# Fitting a minibinder to a Blautia single-stranded DNA-binding protein

The target is a single-stranded DNA-binding protein from Blautia, or possibly one domain of it. Its site combines exposed strands, a neighbouring helical stretch rich in positive charge, and the start of the chain.

Target sequence: MFNIENHGIISGRLTAKPFVFDNSDGSRKIRINLASPNNYRNKDGSRGAQFIPLESFLPARRARKGNGVFDLMHIGDKITVSYTVKNNNYTDSATGQPVYGLVLQIETVKLDESKATTAARQAARAAETAEPEKAEAGTRKGTKSDRKAA

Starting minibinder, 94 residues: QSFVERFGDGSRQEFDVEDADEAVVREEVLNYVEDVLEQLGIDPDAVEEFELEIDLDEDELDAEAKLYMPKSGAFVYIMLDGERLRRLLRRRRR

Here is the predicted structure of the unmutated complex.
Amino acid sequence: MFNIENHGIISGRLTAKPFVFDNSDGSRKIRINLASPNNYRNKDGSRGAQFIPLESFLPARRARKGNGVFDLMHIGDKITVSYTVKNNNYTDSATGQPVYGLVLQIETVKLDESKATTAARQAARAAETAEPEKAEAGTRKGTKSDRKAA
Amino acid sequence: QSFVERFGDGSRQEFDVEDADEAVVREEVLNYVEDVLEQLGIDPDAVEEFELEIDLDEDELDAEAKLYMPKSGAFVYIMLDGERLRRLLRRRRR
């Protein structure tokens, strides 16, 4: 049974390779960033996304076994995670002031696509990099609206 | 139905605990895994193989489950730390 009082689920595509941070005590923190599309379109027809950082903590015992599922992740992969929200409080070393933050801590990871699908995407990305002489595809319009604050 | 059939002796880790604690912990963890699958919208019949690792040492209480769905290509990874595992075991009643 999930902890209904503190639990969330988000799906998105991985924007960068997982970041691995080894601690001196042998534990490890792994951070991923997902681009989660909005469930609505902007007036220009484009769909924006929320860019959500999430973290997993591996105690030293688990870290000795490797990075688990995170070694299977590649840029662009579709991933669904469940998480809990935890405090991330610390004292800023530069100012001496307390910082009261939050972190989304990963509980469950679902890799949504087959190995064949992810491999095909990786191969397509490699081919684009290896073919710099390819003419540009048609021009893609980005967001054309002014950047108004929130 | 199919996931219930797989609760038998699928993939598992060996424990040094031989009493009811092991059987109770295994059942509670697998019931939690079933809840995760339901929440993720995964058909239990899609799971063709799973691995379960449970540590019951006082200092290293945790659980890890890996579920393989090769036909869709999906994979589910679940980690329960000691705090969550203890809460799970206290809350499960029949």

Initially, the binder's third strand pairs with the target's backbone at Glu107, Val109 and Leu111. Its first helix meets target Met1, Phe2 and His7, while its acidic residues face target Arg61, Arg62 and Lys65.

All structures and binding effects here are computational predictions, still awaiting experimental confirmation. Each mutant carries swaps in the binder and is compared with the working design, the best so far.

## 1. Positions 36, 53 and 75

Q: What does p.Val36Ala/p.Glu53Asp/p.Phe75Tyr do to the starting design?

A: The modelled interaction gets stronger, and this becomes the working design. On the third strand, Tyr75 keeps its contacts with target Val69 and Leu111 and also reaches Leu72. On the first strand, the shorter Asp53 retains its salt bridges and adds a backbone hydrogen bond to target Arg62. Helix residue Ala36 still touches target Phe2. No single swap can take the credit.

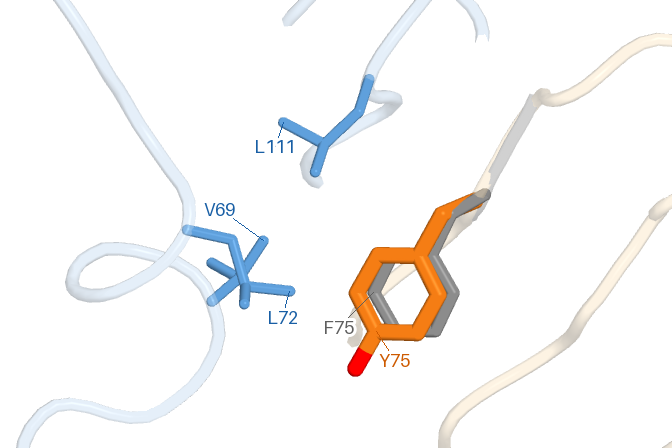
The p.Phe75Tyr swap, with the old side chain gray, the new one orange, and target Val69, Leu72 and Leu111 blue. The close-ups each come from a single predicted structure, whose polar contacts are dashed; only those that persist from model to model count as bonds in the text.

## 2. Positions 73 and 75

Q: How does p.Gly73Val/p.Tyr75Phe fare?

A: It is predicted to be deleterious. Val73 gains contact with target Ser114, but Phe75 no longer reaches target Leu72. Tyrosine's extra reach may matter, although replacing a flexible glycine could also cost something.

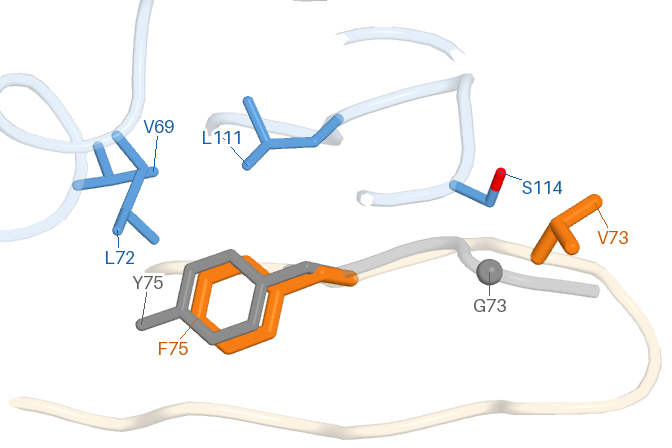
The p.Gly73Val/p.Tyr75Phe swaps with target Val69, Leu72, Leu111 and Ser114.

## 3. Positions 39 and 77

Q: What follows from p.Gln39Leu/p.Tyr77Ala?

A: The modelled interaction gets weaker. In the first helix, Leu39 loses contact with target Ile9 and His7, including the hydrogen bond to the latter. Ala77 preserves strand pairing with target Val109 but, lacking a ring, leaves target Gly68 uncovered. Either loss could be responsible.

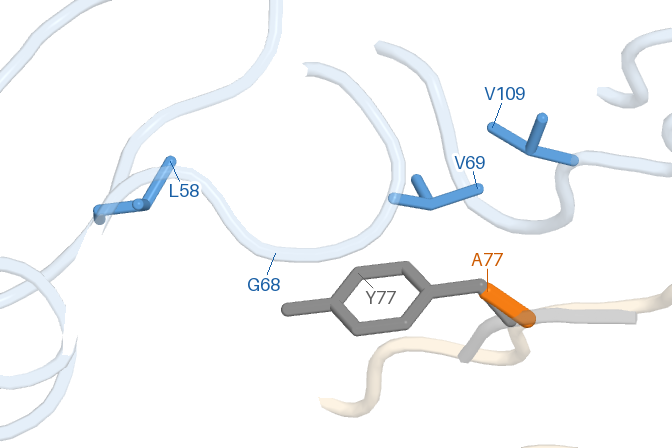
The p.Tyr77Ala swap with target Leu58, Gly68, Val69 and Val109.

## 4. Positions 32 and 75

Q: What about p.Tyr32Phe/p.Tyr75Val?

A: The pair is predicted to be strongly deleterious. Phe32, in the first helix, still lies against target Met1 and Phe2. Val75, however, only grazes target Leu111, losing the backbone hydrogen bond there along with Val69 and Leu72. Valine is probably too short for this hydrophobic patch.

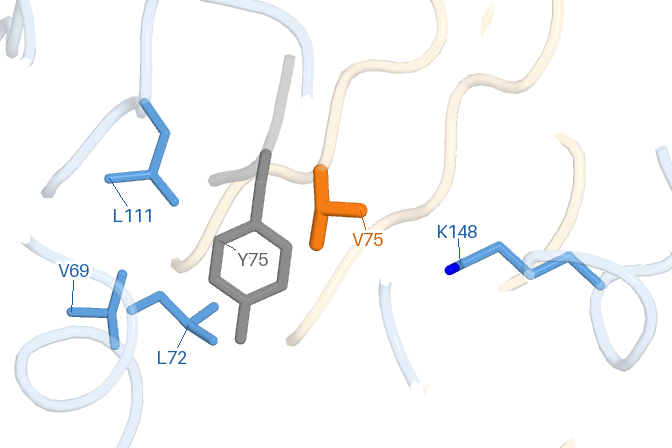
The p.Tyr75Val swap with target Val69, Leu72 and Leu111.

## 5. Positions 40, 42 and 62

Q: How does the interface respond to p.Leu40Phe/p.Ile42Leu/p.Asp62Leu?

A: The modelled interaction gets much weaker. Helix residue Phe40 adds contact with target Thr108, and loop residue Leu42 stays against target Lys110. But Leu62, on the binder's second strand, cannot form a salt bridge with target Arg62, and binder Asp53 loses its bonds to that arginine too. Leaving this charge less well partnered is a plausible cause.

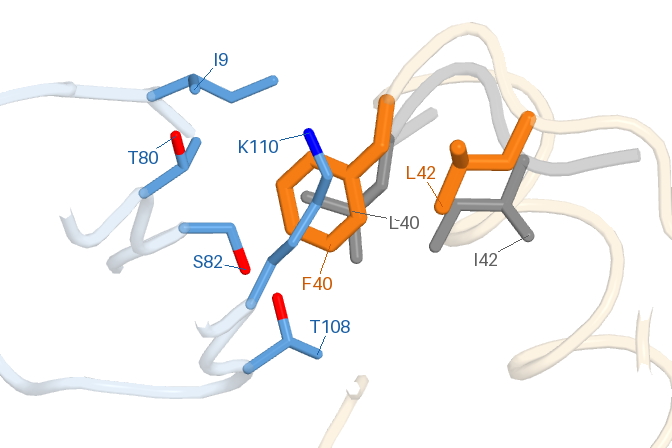
The p.Leu40Phe/p.Ile42Leu swaps with target Thr80, Thr108 and Lys110.

## 6. Positions 40 and 94

Q: What is the effect of p.Leu40Thr/p.Arg94Glu?

A: It is predicted to be highly deleterious, and the binder can no longer be placed reliably. Leu40 had rested against target Thr80 and Lys110, whereas terminal Arg94 had no lasting contact. That casts suspicion on the smaller, more polar Thr40, though the charge reversal may contribute.

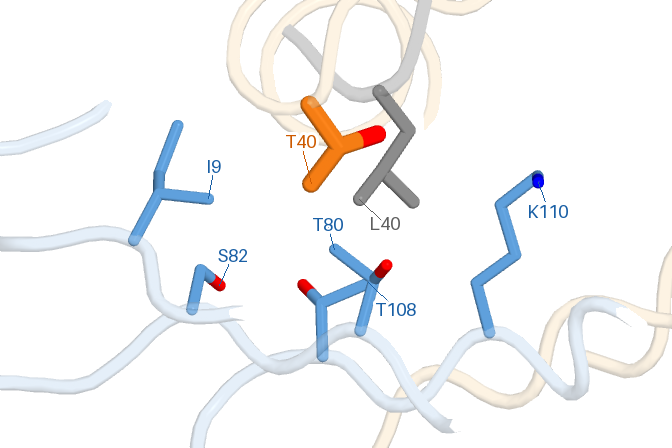
The p.Leu40Thr swap with target Thr80, Thr108 and Lys110.

## 7. Positions 39, 40 and 60

Q: Where does p.Gln39Val/p.Leu40Lys/p.Glu60Met lead?

A: To a far weaker modelled interaction, with no dependable arrangement of the complex. The swaps remove the side chains that hydrogen-bonded to target His7 and, from a binder loop, paired with target Arg61. They may also bring a positive charge near target Lys110. These effects cannot be separated.

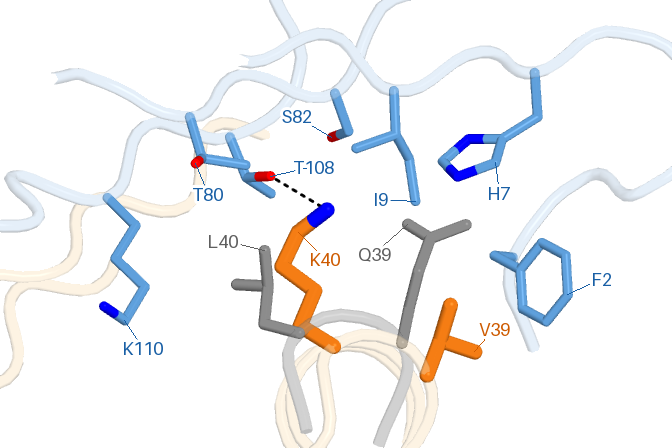
The p.Gln39Val/p.Leu40Lys swaps with target Phe2, His7, Thr80 and Lys110.

## 8. Positions 53, 75 and 77

Q: What happens with p.Asp53Glu/p.Tyr75Glu/p.Tyr77Asp?

A: The modelled interaction weakens. Glu53 keeps target Lys65 but lets go of Arg62. Strand pairing survives, yet Glu75 loses the packing against target Val69, Leu72 and Leu111, and Asp77 loses target Gly68. Carboxylates seem poor substitutes for rings on this nonpolar surface.

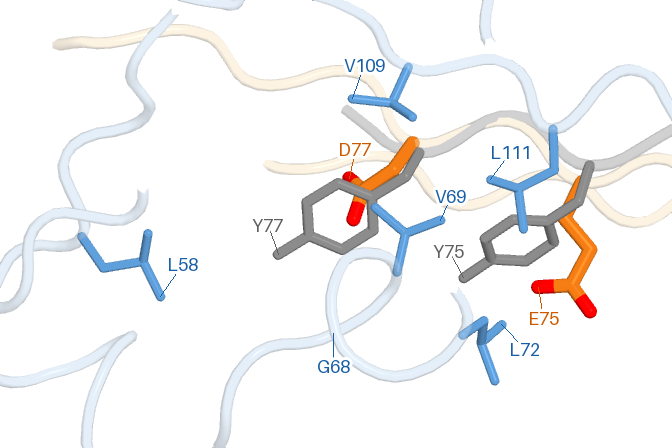
The p.Tyr75Glu/p.Tyr77Asp swaps with target Gly68, Val69, Leu72 and Leu111.

## 9. Position 79

Q: What does p.Met79Leu do alone?

A: It is predicted to be beneficial and joins the working design. This third-strand residue stays against target Arg62 and trades Pro59 for Leu58. Branched, less flexible leucine may fit more snugly beside that hydrophobic neighbour.

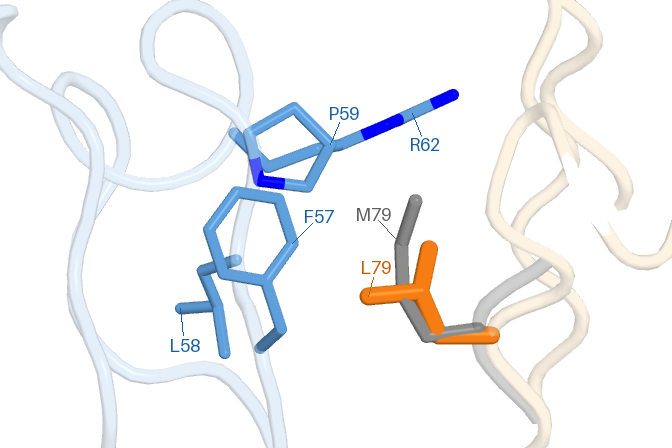
The p.Met79Leu swap with target Leu58, Pro59 and Arg62.

## 10. Positions 42 and 63

Q: How does p.Ile42Glu/p.Ala63Tyr compare?

A: The modelled interaction gets much weaker. Glu42 gains a salt bridge with target Lys110, while second-strand Tyr63, like alanine, only skims target Arg62. Elsewhere, binder Tyr75 loses target Val69 and Leu72. The new bulk or charge may shift the binder enough to outweigh the added bridge.

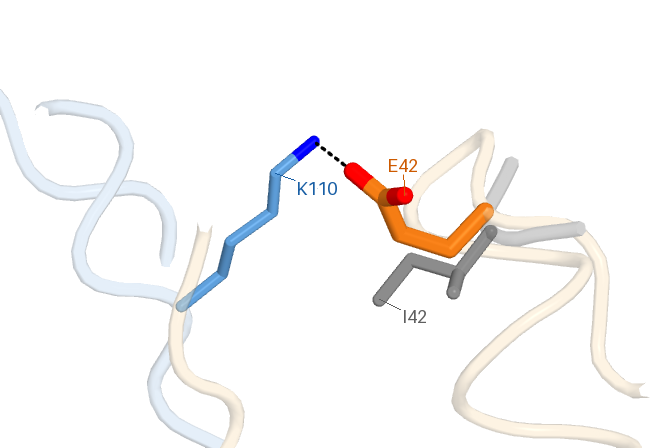
The p.Ile42Glu swap with target Lys110.

## 11. Positions 74 and 75

Q: What comes of p.Ala74Leu/p.Tyr75Val?

A: The prediction is strongly deleterious, leaving the binder's position uncertain. Ala74 had only brushed target Lys110 and Leu111, while Tyr75 covered the hydrophobic patch. As in mutant 4, losing that ring is a likely cause, though neither mutant isolates it.

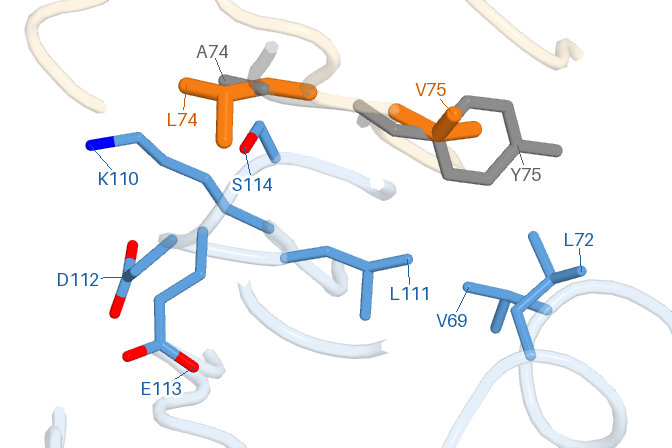
The p.Ala74Leu/p.Tyr75Val swaps with target Val69, Leu72, Lys110 and Leu111.

## 12. Positions 55 and 63

Q: What changes with p.Asp55Glu/p.Ala63Trp?

A: The modelled interaction weakens sharply. First-strand Glu55 now bridges to target Lys65 as well as Arg61, but Trp63 hardly meets the target, and binder Asp62 and Leu79 lose their packing against target Arg62. A large ring at 63 may disturb the binder's own fold.

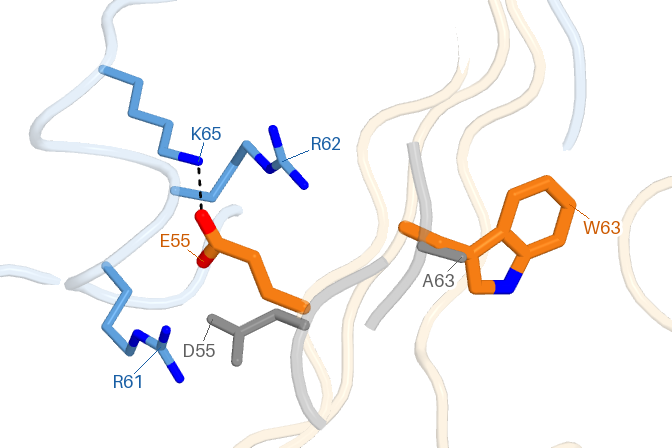
The p.Asp55Glu/p.Ala63Trp swaps with target Arg61, Arg62 and Lys65.

## 13. Positions 32 and 62

Q: How does p.Tyr32Arg/p.Asp62Gln turn out?

A: It is predicted to be very deleterious, and no trustworthy complex emerges. Arginine replaces the ring that lay against target Phe2, and neutral glutamine cannot supply the salt bridge to target Arg62. Both swaps also make the binder more positive, which probably suits this basic site poorly.

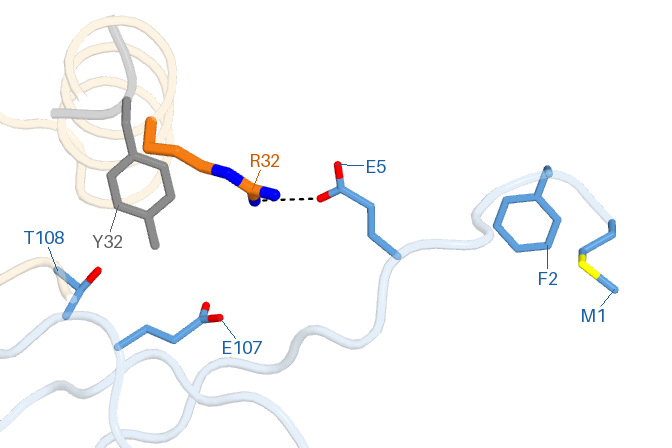
The p.Tyr32Arg swap with target Met1 and Phe2.

## 14. Positions 22 and 77

Q: What is the result of p.Glu22Pro/p.Tyr77Asn?

A: A weaker modelled interaction. Asn77 keeps target Val69 and the pairing with Val109 but loses Gly68, as alanine and aspartate did. Position 22 makes no persistent target contact, although proline could affect the first helix.

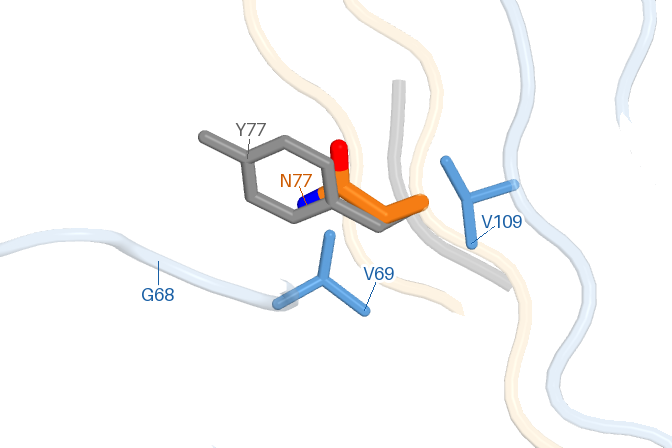
The p.Tyr77Asn swap with target Gly68, Val69 and Val109.

## 15. Position 39

Q: What does p.Gln39Leu do by itself?

A: It is predicted to be about neutral and is not kept. Leucine gives up target His7 but stays against Phe2 and Ile9. The hydrogen bond thus seems dispensable, which points toward p.Tyr77Ala as the liability in mutant 3.

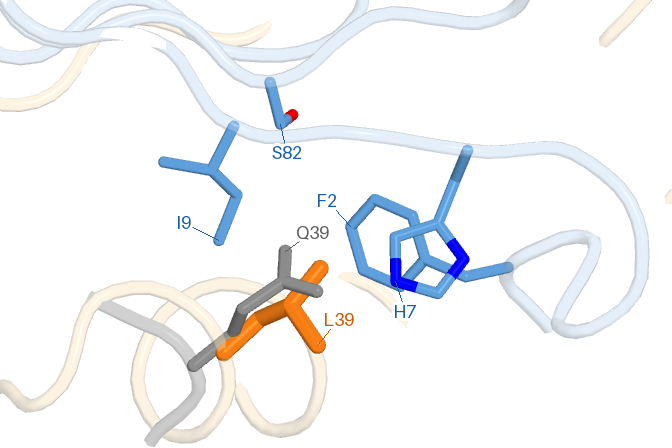
The p.Gln39Leu swap with target Phe2, His7 and Ile9.

## 16. Positions 40 and 55

Q: How does p.Leu40Met/p.Asp55Asn fare?

A: The modelled interaction gets stronger, and both swaps are carried forward. In the working design, Leu40 only grazed the target's strands. Met40 settles against target Thr80, Val81, Thr108 and Lys110, with a backbone hydrogen bond to the last. Asn55 still touches target Arg61, without the salt bridge. Methionine's flexible reach is the likelier source of the gain, though it is not tested alone.

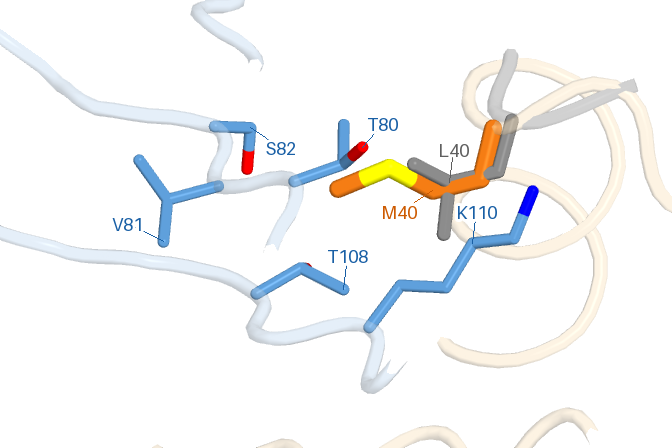
The p.Leu40Met swap with target Thr80, Val81, Thr108 and Lys110.

## 17. Positions 39 and 77

Q: What does p.Gln39Leu/p.Tyr77Ala do in this new background?

A: Here it is predicted to be strongly deleterious. Leu39 touches target Phe2 and His7 without the hydrogen bond, Ala77 loses target Gly68, and binder Met40 no longer rests against target Lys110. Given mutant 15, the missing ring is the main suspect.

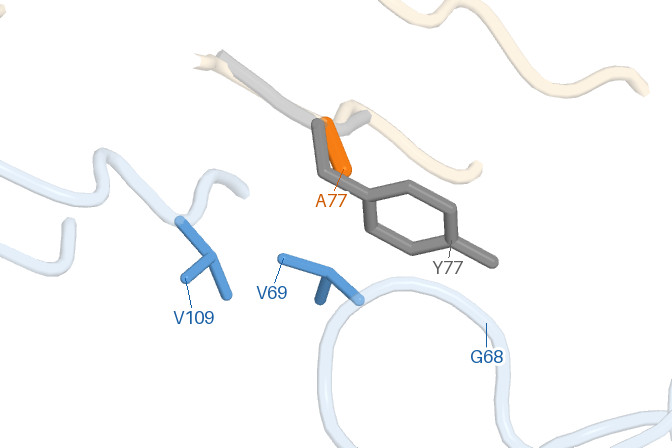
The p.Tyr77Ala swap with target Gly68, Val69 and Val109.

## 18. Positions 32 and 78

Q: What follows from p.Tyr32Phe/p.Ile78Arg?

A: The modelled interaction gets far weaker. Phe32 loses target Met1, and third-strand Arg78 only brushes target Glu107 and Thr108, where isoleucine had made firm contact with the threonine. Binder Tyr75 and Tyr77 also lose contacts, suggesting that the whole strand sits less well.

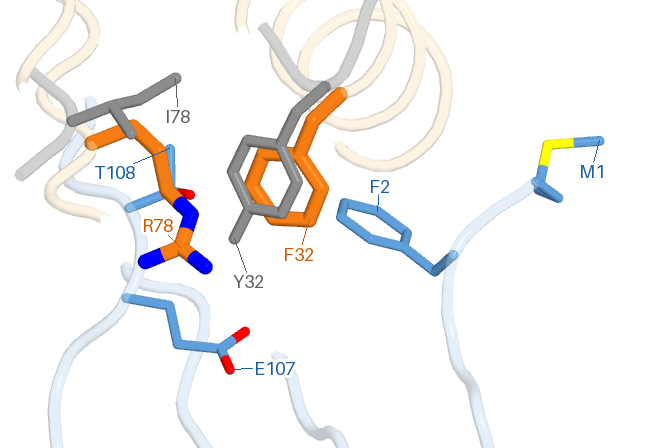
The p.Tyr32Phe/p.Ile78Arg swaps with target Met1, Phe2, Glu107 and Thr108.

## The final design

The best design is mutant 16, carrying p.Val36Ala/p.Leu40Met/p.Glu53Asp/p.Asp55Asn/p.Phe75Tyr/p.Met79Leu. Its modelled interaction is far stronger than the starting design's, and its interface is predicted with confidence.

Final sequence: QSFVERFGDGSRQEFDVEDADEAVVREEVLNYVEDALEQMGIDPDAVEEFELDINLDEDELDAEAKLYMPKSGAYVYILLDGERLRRLLRRRRR

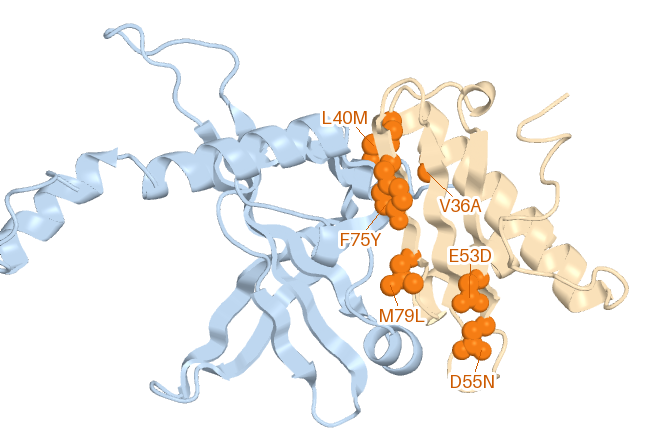
The final complex, with the target pale blue, the binder pale orange, and side chains changed from the start as orange spheres.

## What this target wants

The predictions favor a binder strand paired with target Val109 and Leu111 and lined with aromatic or hydrophobic side chains: Tyr75 over target Val69, Leu72 and Leu111, Tyr77 over Gly68, Ile78 against Thr108, and Leu79 beside Leu58.

On the binder's first helix, they favor Tyr32 against target Met1 and Phe2, and flexible, nonpolar Met40 across the target's strands. Position 36 can be small, and 39 accepts glutamine or leucine. Binder Asp53, Asp62 and Glu64 supply negative charge around target Arg62, while 55 can be neutral.

The predictions argue against small or acidic replacements at binder positions 75 and 77, large rings at 63, polar residues at 40, arginine at 32 or 78, and removing the charge at 62. These warnings come from combined swaps, so each is an inference. An extra salt bridge is not enough to improve predicted binding when packing elsewhere is lost.